Side-chain edits in a minibinder against a bacterial BolA protein

The site on this target, a bacterial transcriptional regulator of the BolA family, posed a mixed chemical problem. A binder had to cover exposed hydrophobic side chains while accommodating the positive charges and polar backbone groups beside them. All structures and binding effects described here were computed, and none was measured.

Target sequence: MAMPAAEIEAMIRAALPDAIVEITDLAGDGDHYSARVVSQAFAGLTRVKQHKLVYDALGGRMGGQLHALQLTTSVPN

Starting binder, 83 residues: SRRERIQIAINLYKAQAILLLQFMKKIAKRKGIKLSQEYEDFYRENPEFRIEITDEVEDGDFEFYKKNAEIALKGIKEIEALQ

The two are predicted to dock like this:
């Protein structure tokens, strides 16, 4: 079973408690998502490290339960 | 429409895959690593998604980029199969 959007959001917020998270089901299939994540935890990090924090929050589910995730990260204004 | 949504998803995943491949290529050039033909073909075939990379990339992150590029490429194939 694919991973529901609410679970993706919950896992990200568990690792990044201040995060603003927007999950979009890109294909309408429950398998292919986009996530926009805004968190102060990204301050001072390269884009690569910001993405790594989010992927790490998903506990290794990338490539398994979560087939694919397109990711956008930013620091709050 | 469903067709437009699917094409948007494909383009977003292609952009992510190309970004990750560009990070891999920076490391590969420094380390003398040869990327697979599949990655080189994908990079060559999708020039419209290439961007200028000013990000500092660390050699230790190569496998992270590779894993996530593979996932994005698989996602593209899966989404294309929905058409």

The binder met the target with helices 1 and 3 and a loop. Each variant was built on the working design, the best so far, and edits were carried forward only where stated. Edited positions always belong to the binder.

1. D55E lengthened a loop aspartate salt-bridged to target Arg47, while I71K replaced a helix 3 isoleucine lying against target Met62, Gly63 and Ala68. Predicted binding was essentially unchanged. Glu55 kept the bridge and reached target Thr46, Lys71 shifted to target Leu66, and binder Phe64 met target Val48. Gains and losses may have cancelled.

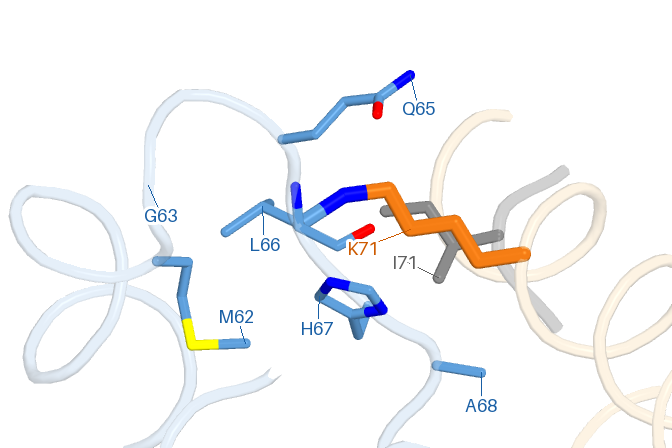
I71K, with the old side chain gray, the new one orange, and target residues including Met62, Leu66 and Ala68 blue. Throughout, dashed lines are the polar contacts of just the one model drawn; some don't hold up in repeat predictions, and the text doesn't count them.

2. D61E extended the helix 3 aspartate that paired with target Lys49. The modelled interface held level. Glu61 only grazed target Val48 and Lys49, suggesting that this salt bridge had contributed little.

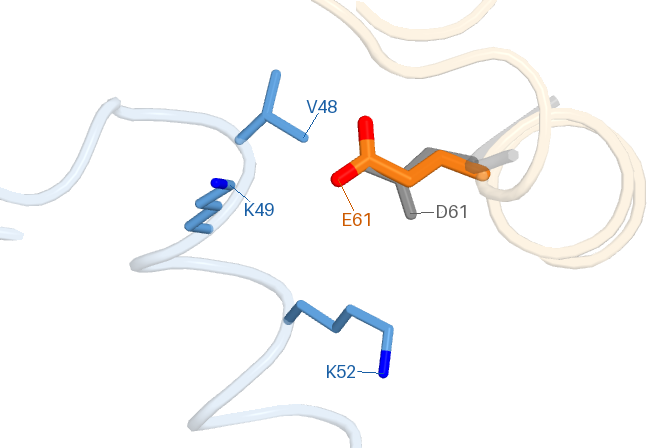
D61E beside target Val48, Lys49 and Lys52.

3. I51D put an acid in place of a loop isoleucine that scarcely reached target Arg47. It made little difference to predicted binding. Binder Asp55 gained contact with target Thr46 and hydrogen bonds to the Arg47 and Val48 backbone, but Asp51 apparently stayed too peripheral for useful charge pairing.

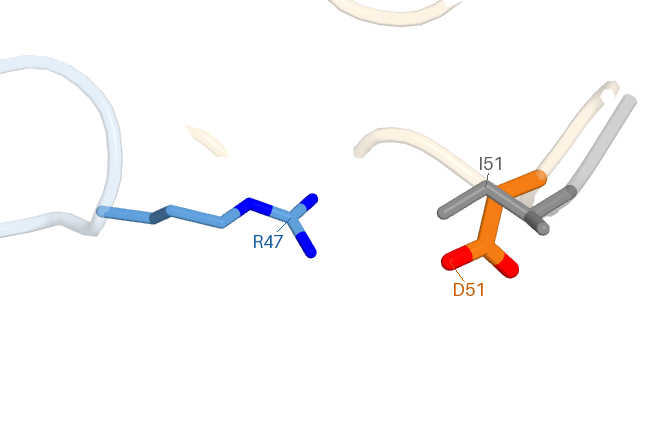
I51D near target Arg47.

4. Y13F removed the hydroxyl from a helix 1 tyrosine that touched target Leu26, His32, Ala68 and Gln70 and hydrogen-bonded to the target backbone at Tyr33 and Ala68. Binding was predicted to stay about the same. Phe13 lost those bonds but kept the packing and added target Leu69, so the hydroxyl seemed dispensable.

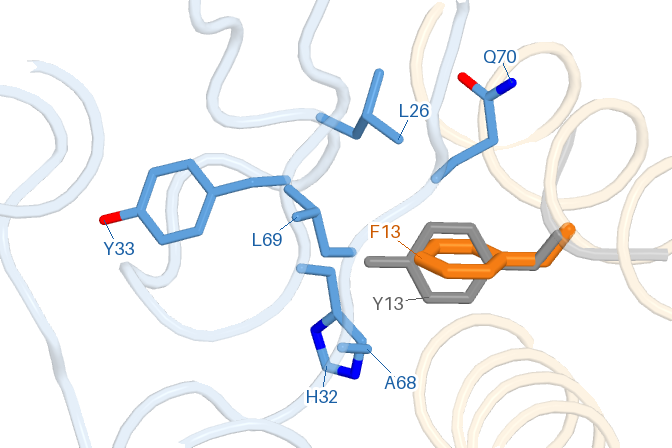
Y13F among target Leu26, His32, Tyr33, Ala68, Leu69 and Gln70.

5. Y65L exchanged a helix 3 tyrosine resting on target Val48 for leucine. The modelled interface improved greatly, and this became the working design. Leu65 still touched Val48, now joined by binder Asp61 and Phe64, while binder Asp55 packed against target Arg47. The smaller aliphatic side chain probably let its neighbours settle around the valine.

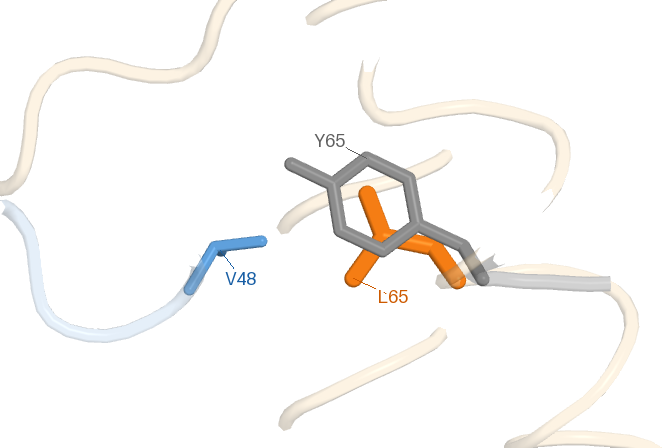
Y65L next to target Val48.

6. F64H altered the helix 3 phenylalanine that contacted target Val48, His51, Lys52 and Tyr55. The edit was predicted to impair binding. His64 retained only Lys52 and Tyr55, and its smaller, more polar ring likely covered this patch less well.

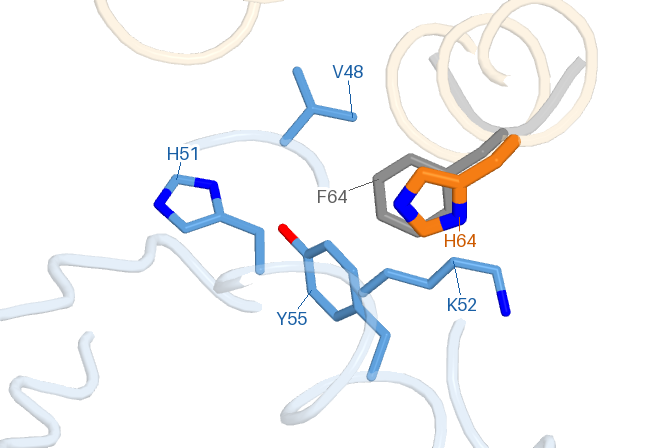
F64H facing target Val48, His51, Lys52 and Tyr55.

7. I71Y introduced an aromatic ring where isoleucine met target Met62, Gly63 and Ala68. Predicted binding hardly moved. Tyr71 preserved those contacts and hydrogen-bonded to the Met62 backbone, a bond that perhaps only repaid the cost of displacing water.

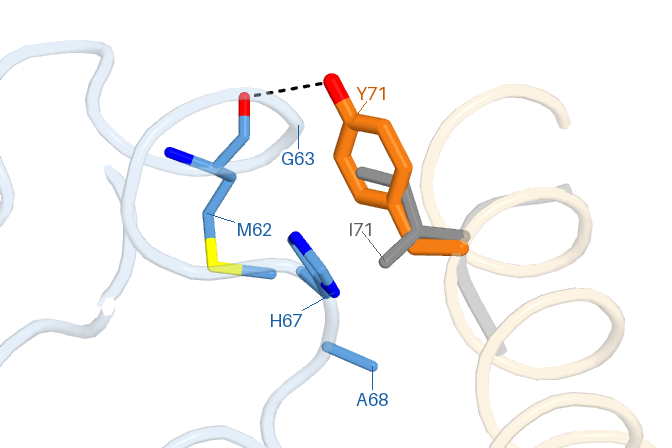
I71Y with target Met62, Gly63, His67 and Ala68.

8. Q16L and D61G were made together. Gln16, on helix 1, had touched target Gln70 and hydrogen-bonded to the target backbone at Leu69 and Leu71; Asp61 had touched target Val48 and formed salt bridges with Lys49 and Lys52. The pair was predicted to impair binding severely, and no reliable bound arrangement emerged. Leucine's side chain cannot hydrogen-bond and glycine tends to destabilize helices, so either could have been responsible.

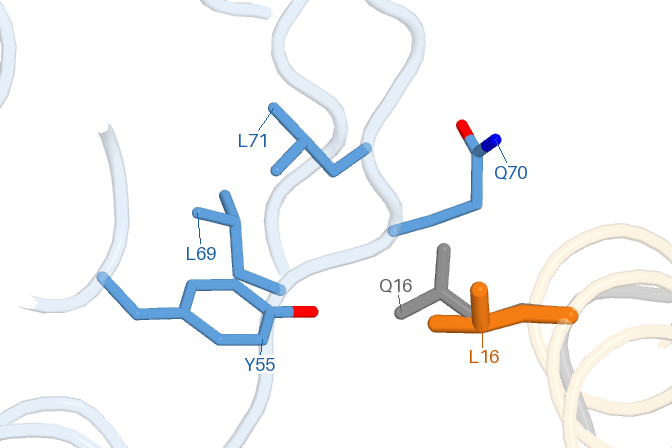
Q16L, laid onto the earlier design's pose, with target Tyr55, Leu69, Gln70 and Leu71.

9. A9M enlarged a helix 1 alanine that touched target Leu26. The modelled interface was neither better nor worse. Met9 reached target Asp25, Leu26 and Tyr33. Among other shifts, binder Ile8 gained contact with Leu26 while binder Leu12 and Tyr13 lost it, so the added bulk seemed mainly to redistribute packing.

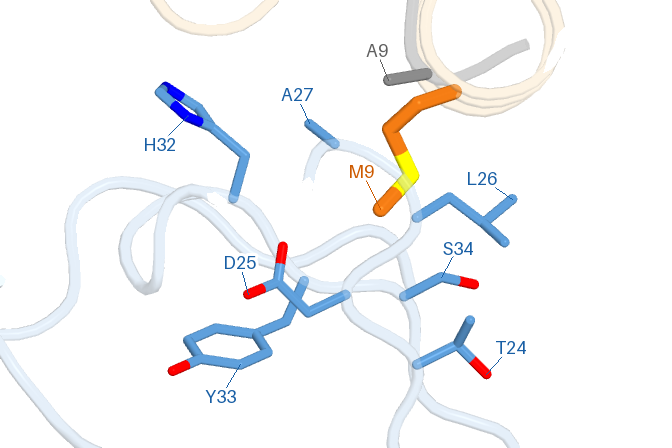
A9M near target Asp25, Leu26 and Tyr33.

10. Q16L was combined with D61M, replacing the amide bonded to the target strand and the acid paired with target Lys49 and Lys52. The modelled interface deteriorated sharply, leaving the binder's placement uncertain. Since methionine suits helices, glycine alone was unlikely to explain both results. Suspicion fell on losing Gln16, although both variants also removed Asp61.

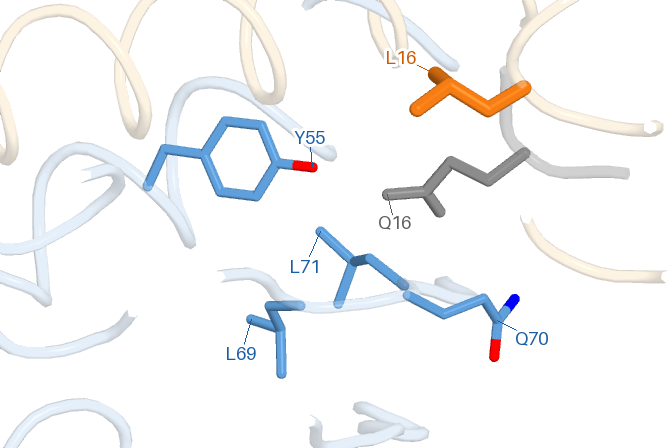
Q16L, superimposed on the earlier design's pose, beside target Leu69, Gln70 and Leu71.

11. N68L and I79L placed leucines on helix 3, where Asn68 had touched target Tyr55 and Ile79 target His32. Together they were predicted to improve binding greatly, and both entered the working design. Each leucine kept its predecessor's partner, and binder Glu78 gained packing against target His67. Leucine's greater helix propensity may have helped, but the contacts explained little and neither edit was tested alone.

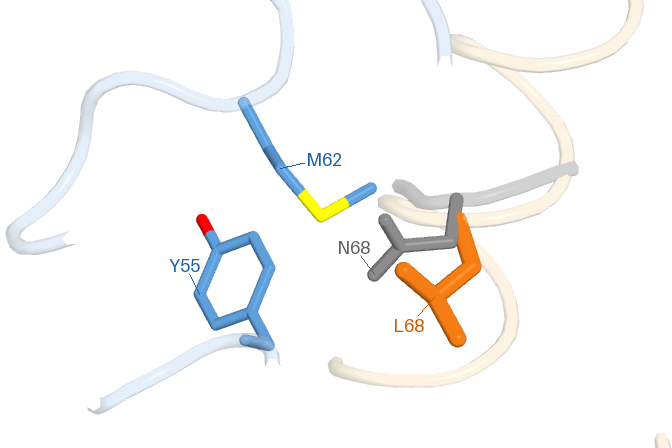
N68L alongside target Tyr55 and Met62.

12. L65I changed the branching of the side chain against target Val48. No appreciable effect on binding was predicted. Ile65 held that contact, while binder Asp61 gained packing with target Lys49 and binder Glu78 lost packing with target His32. Either aliphatic isomer appeared to suit the valine.

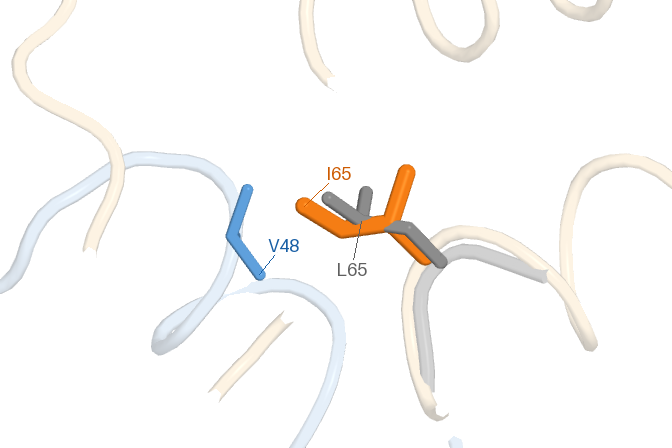
L65I beside target Val48.

13. Y13Q substituted an amide for the ring seated among target Leu26, His32, Ala68 and Gln70. The modelled interface deteriorated. Gln13 bonded to the Gln70 backbone but lost the ring's contacts. Binder Gln16 also lost its bonds to the target strand, and binder Ile71 left target Ala68. Given that phenylalanine was tolerated, the ring probably both filled space and positioned its neighbours.

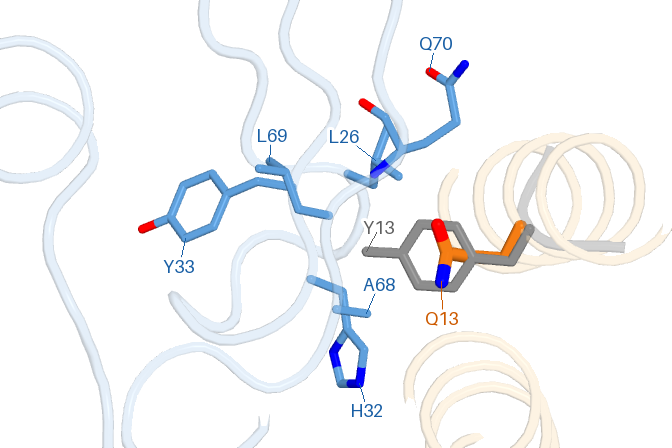
Y13Q among target Leu26, His32, Ala68 and Gln70.

14. L12E put a charge where a helix 1 leucine touched target Leu26. Predicted binding remained comparable. Glu12 still met Leu26, perhaps through its methylene groups with the carboxylate left in water. Binder Arg5 gained contact with target Ala27, and binder Leu68 parted from target Tyr55.

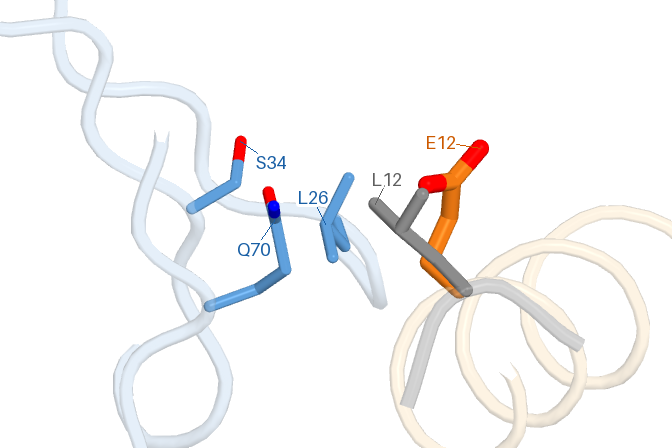
L12E near target Leu26, Ser34 and Gln70.

15. D55S removed the loop charge paired with target Arg47, and I71M replaced the isoleucine on target Met62, Gly63 and Ala68. This variant was predicted to impair binding. Ser55 bonded only to the Arg47 backbone, Met71 touched target Met62 and His67, and binder Tyr13 added target Leu69. Earlier tolerance at position 71 made the lost salt bridge the likelier cause, though the edits were not separated.

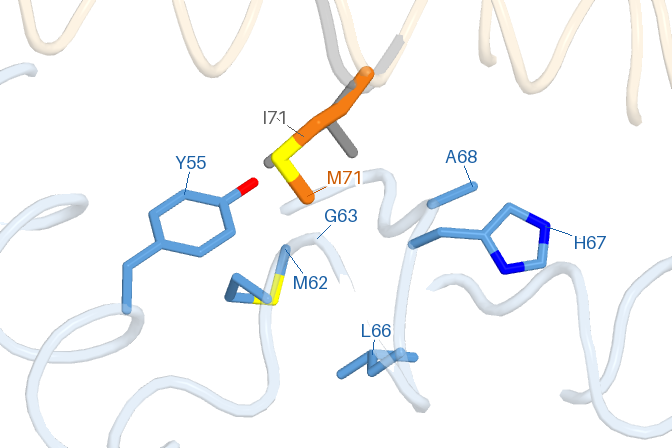
I71M with target Met62, Gly63, His67 and Ala68.

16. F64Y added a hydroxyl to the ring against target Val48, His51, Lys52 and Tyr55. A large deterioration of the modelled interface followed. Like histidine, Tyr64 kept only Lys52 and Tyr55. Binder Lys67 also left Tyr55, although binder Phe23 reached target Arg47. The patch seemed to accommodate polar ring atoms poorly, and the hydroxyl may also have crowded it.

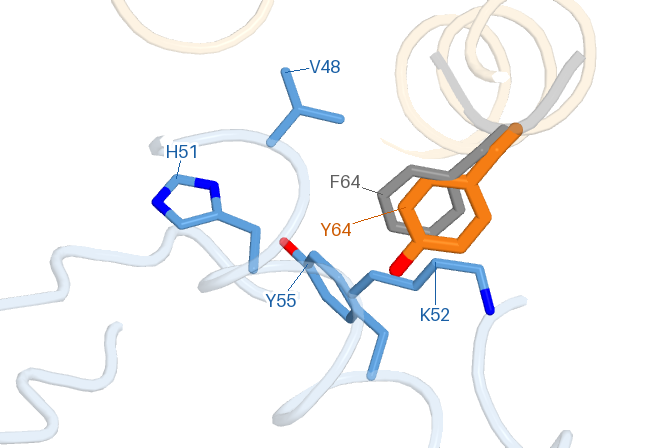
F64Y facing target Val48, His51, Lys52 and Tyr55.

17. L12V shortened the helix 1 side chain touching target Leu26. It was predicted to improve binding and was kept. Val12 contacted target Gln70 as well as Leu26, suggesting a better fit for a compact hydrophobe. Binder Arg5 met target Ala27 and binder Leu68 left target Tyr55, but both shifts had also accompanied L12E without benefit.

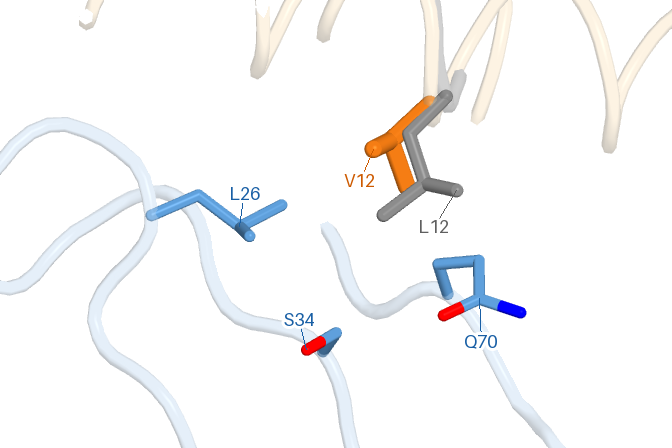
L12V near target Leu26, Ser34 and Gln70.

The best design overall carried L12V, Y65L, N68L and I79L. Its interface was modelled with confidence, and its predicted binding was far better than that of the start.

Final binder: SRRERIQIAINVYKAQAILLLQFMKKIAKRKGIKLSQEYEDFYRENPEFRIEITDEVEDGDFEFLKKLAEIALKGIKELEALQ

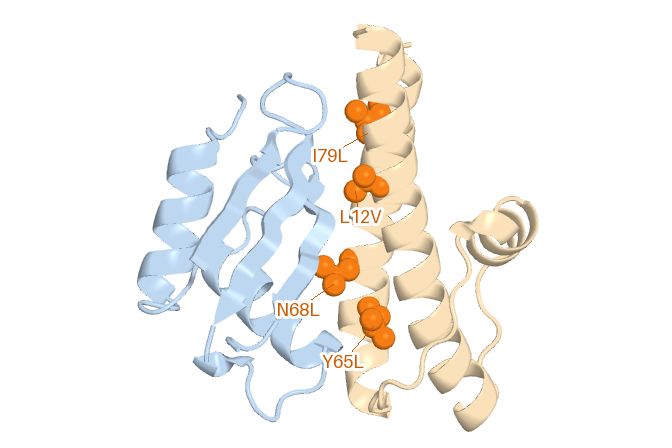
The final complex, with the target pale blue, the binder pale orange, and side chains differing from the start as orange spheres.

On binder helix 1, the predictions favored a compact hydrophobe at position 12 and an aromatic ring at 13, both against target Leu26 and Gln70. They probably also favored Gln16, whose amide bonded to the target's strand backbone. On helix 3, they favored phenylalanine at 64 and leucine or isoleucine at 65 around target Val48, plus leucines at 68 and 79, supported only as a pair. An acid at loop position 55 appeared worth keeping opposite target Arg47.

The changes to avoid were polar rings at 64, glutamine at 13, and the joint removal of Gln16 and Asp61. Extra bulk at 9 or 71 and an added acid at 51 brought no predicted gain.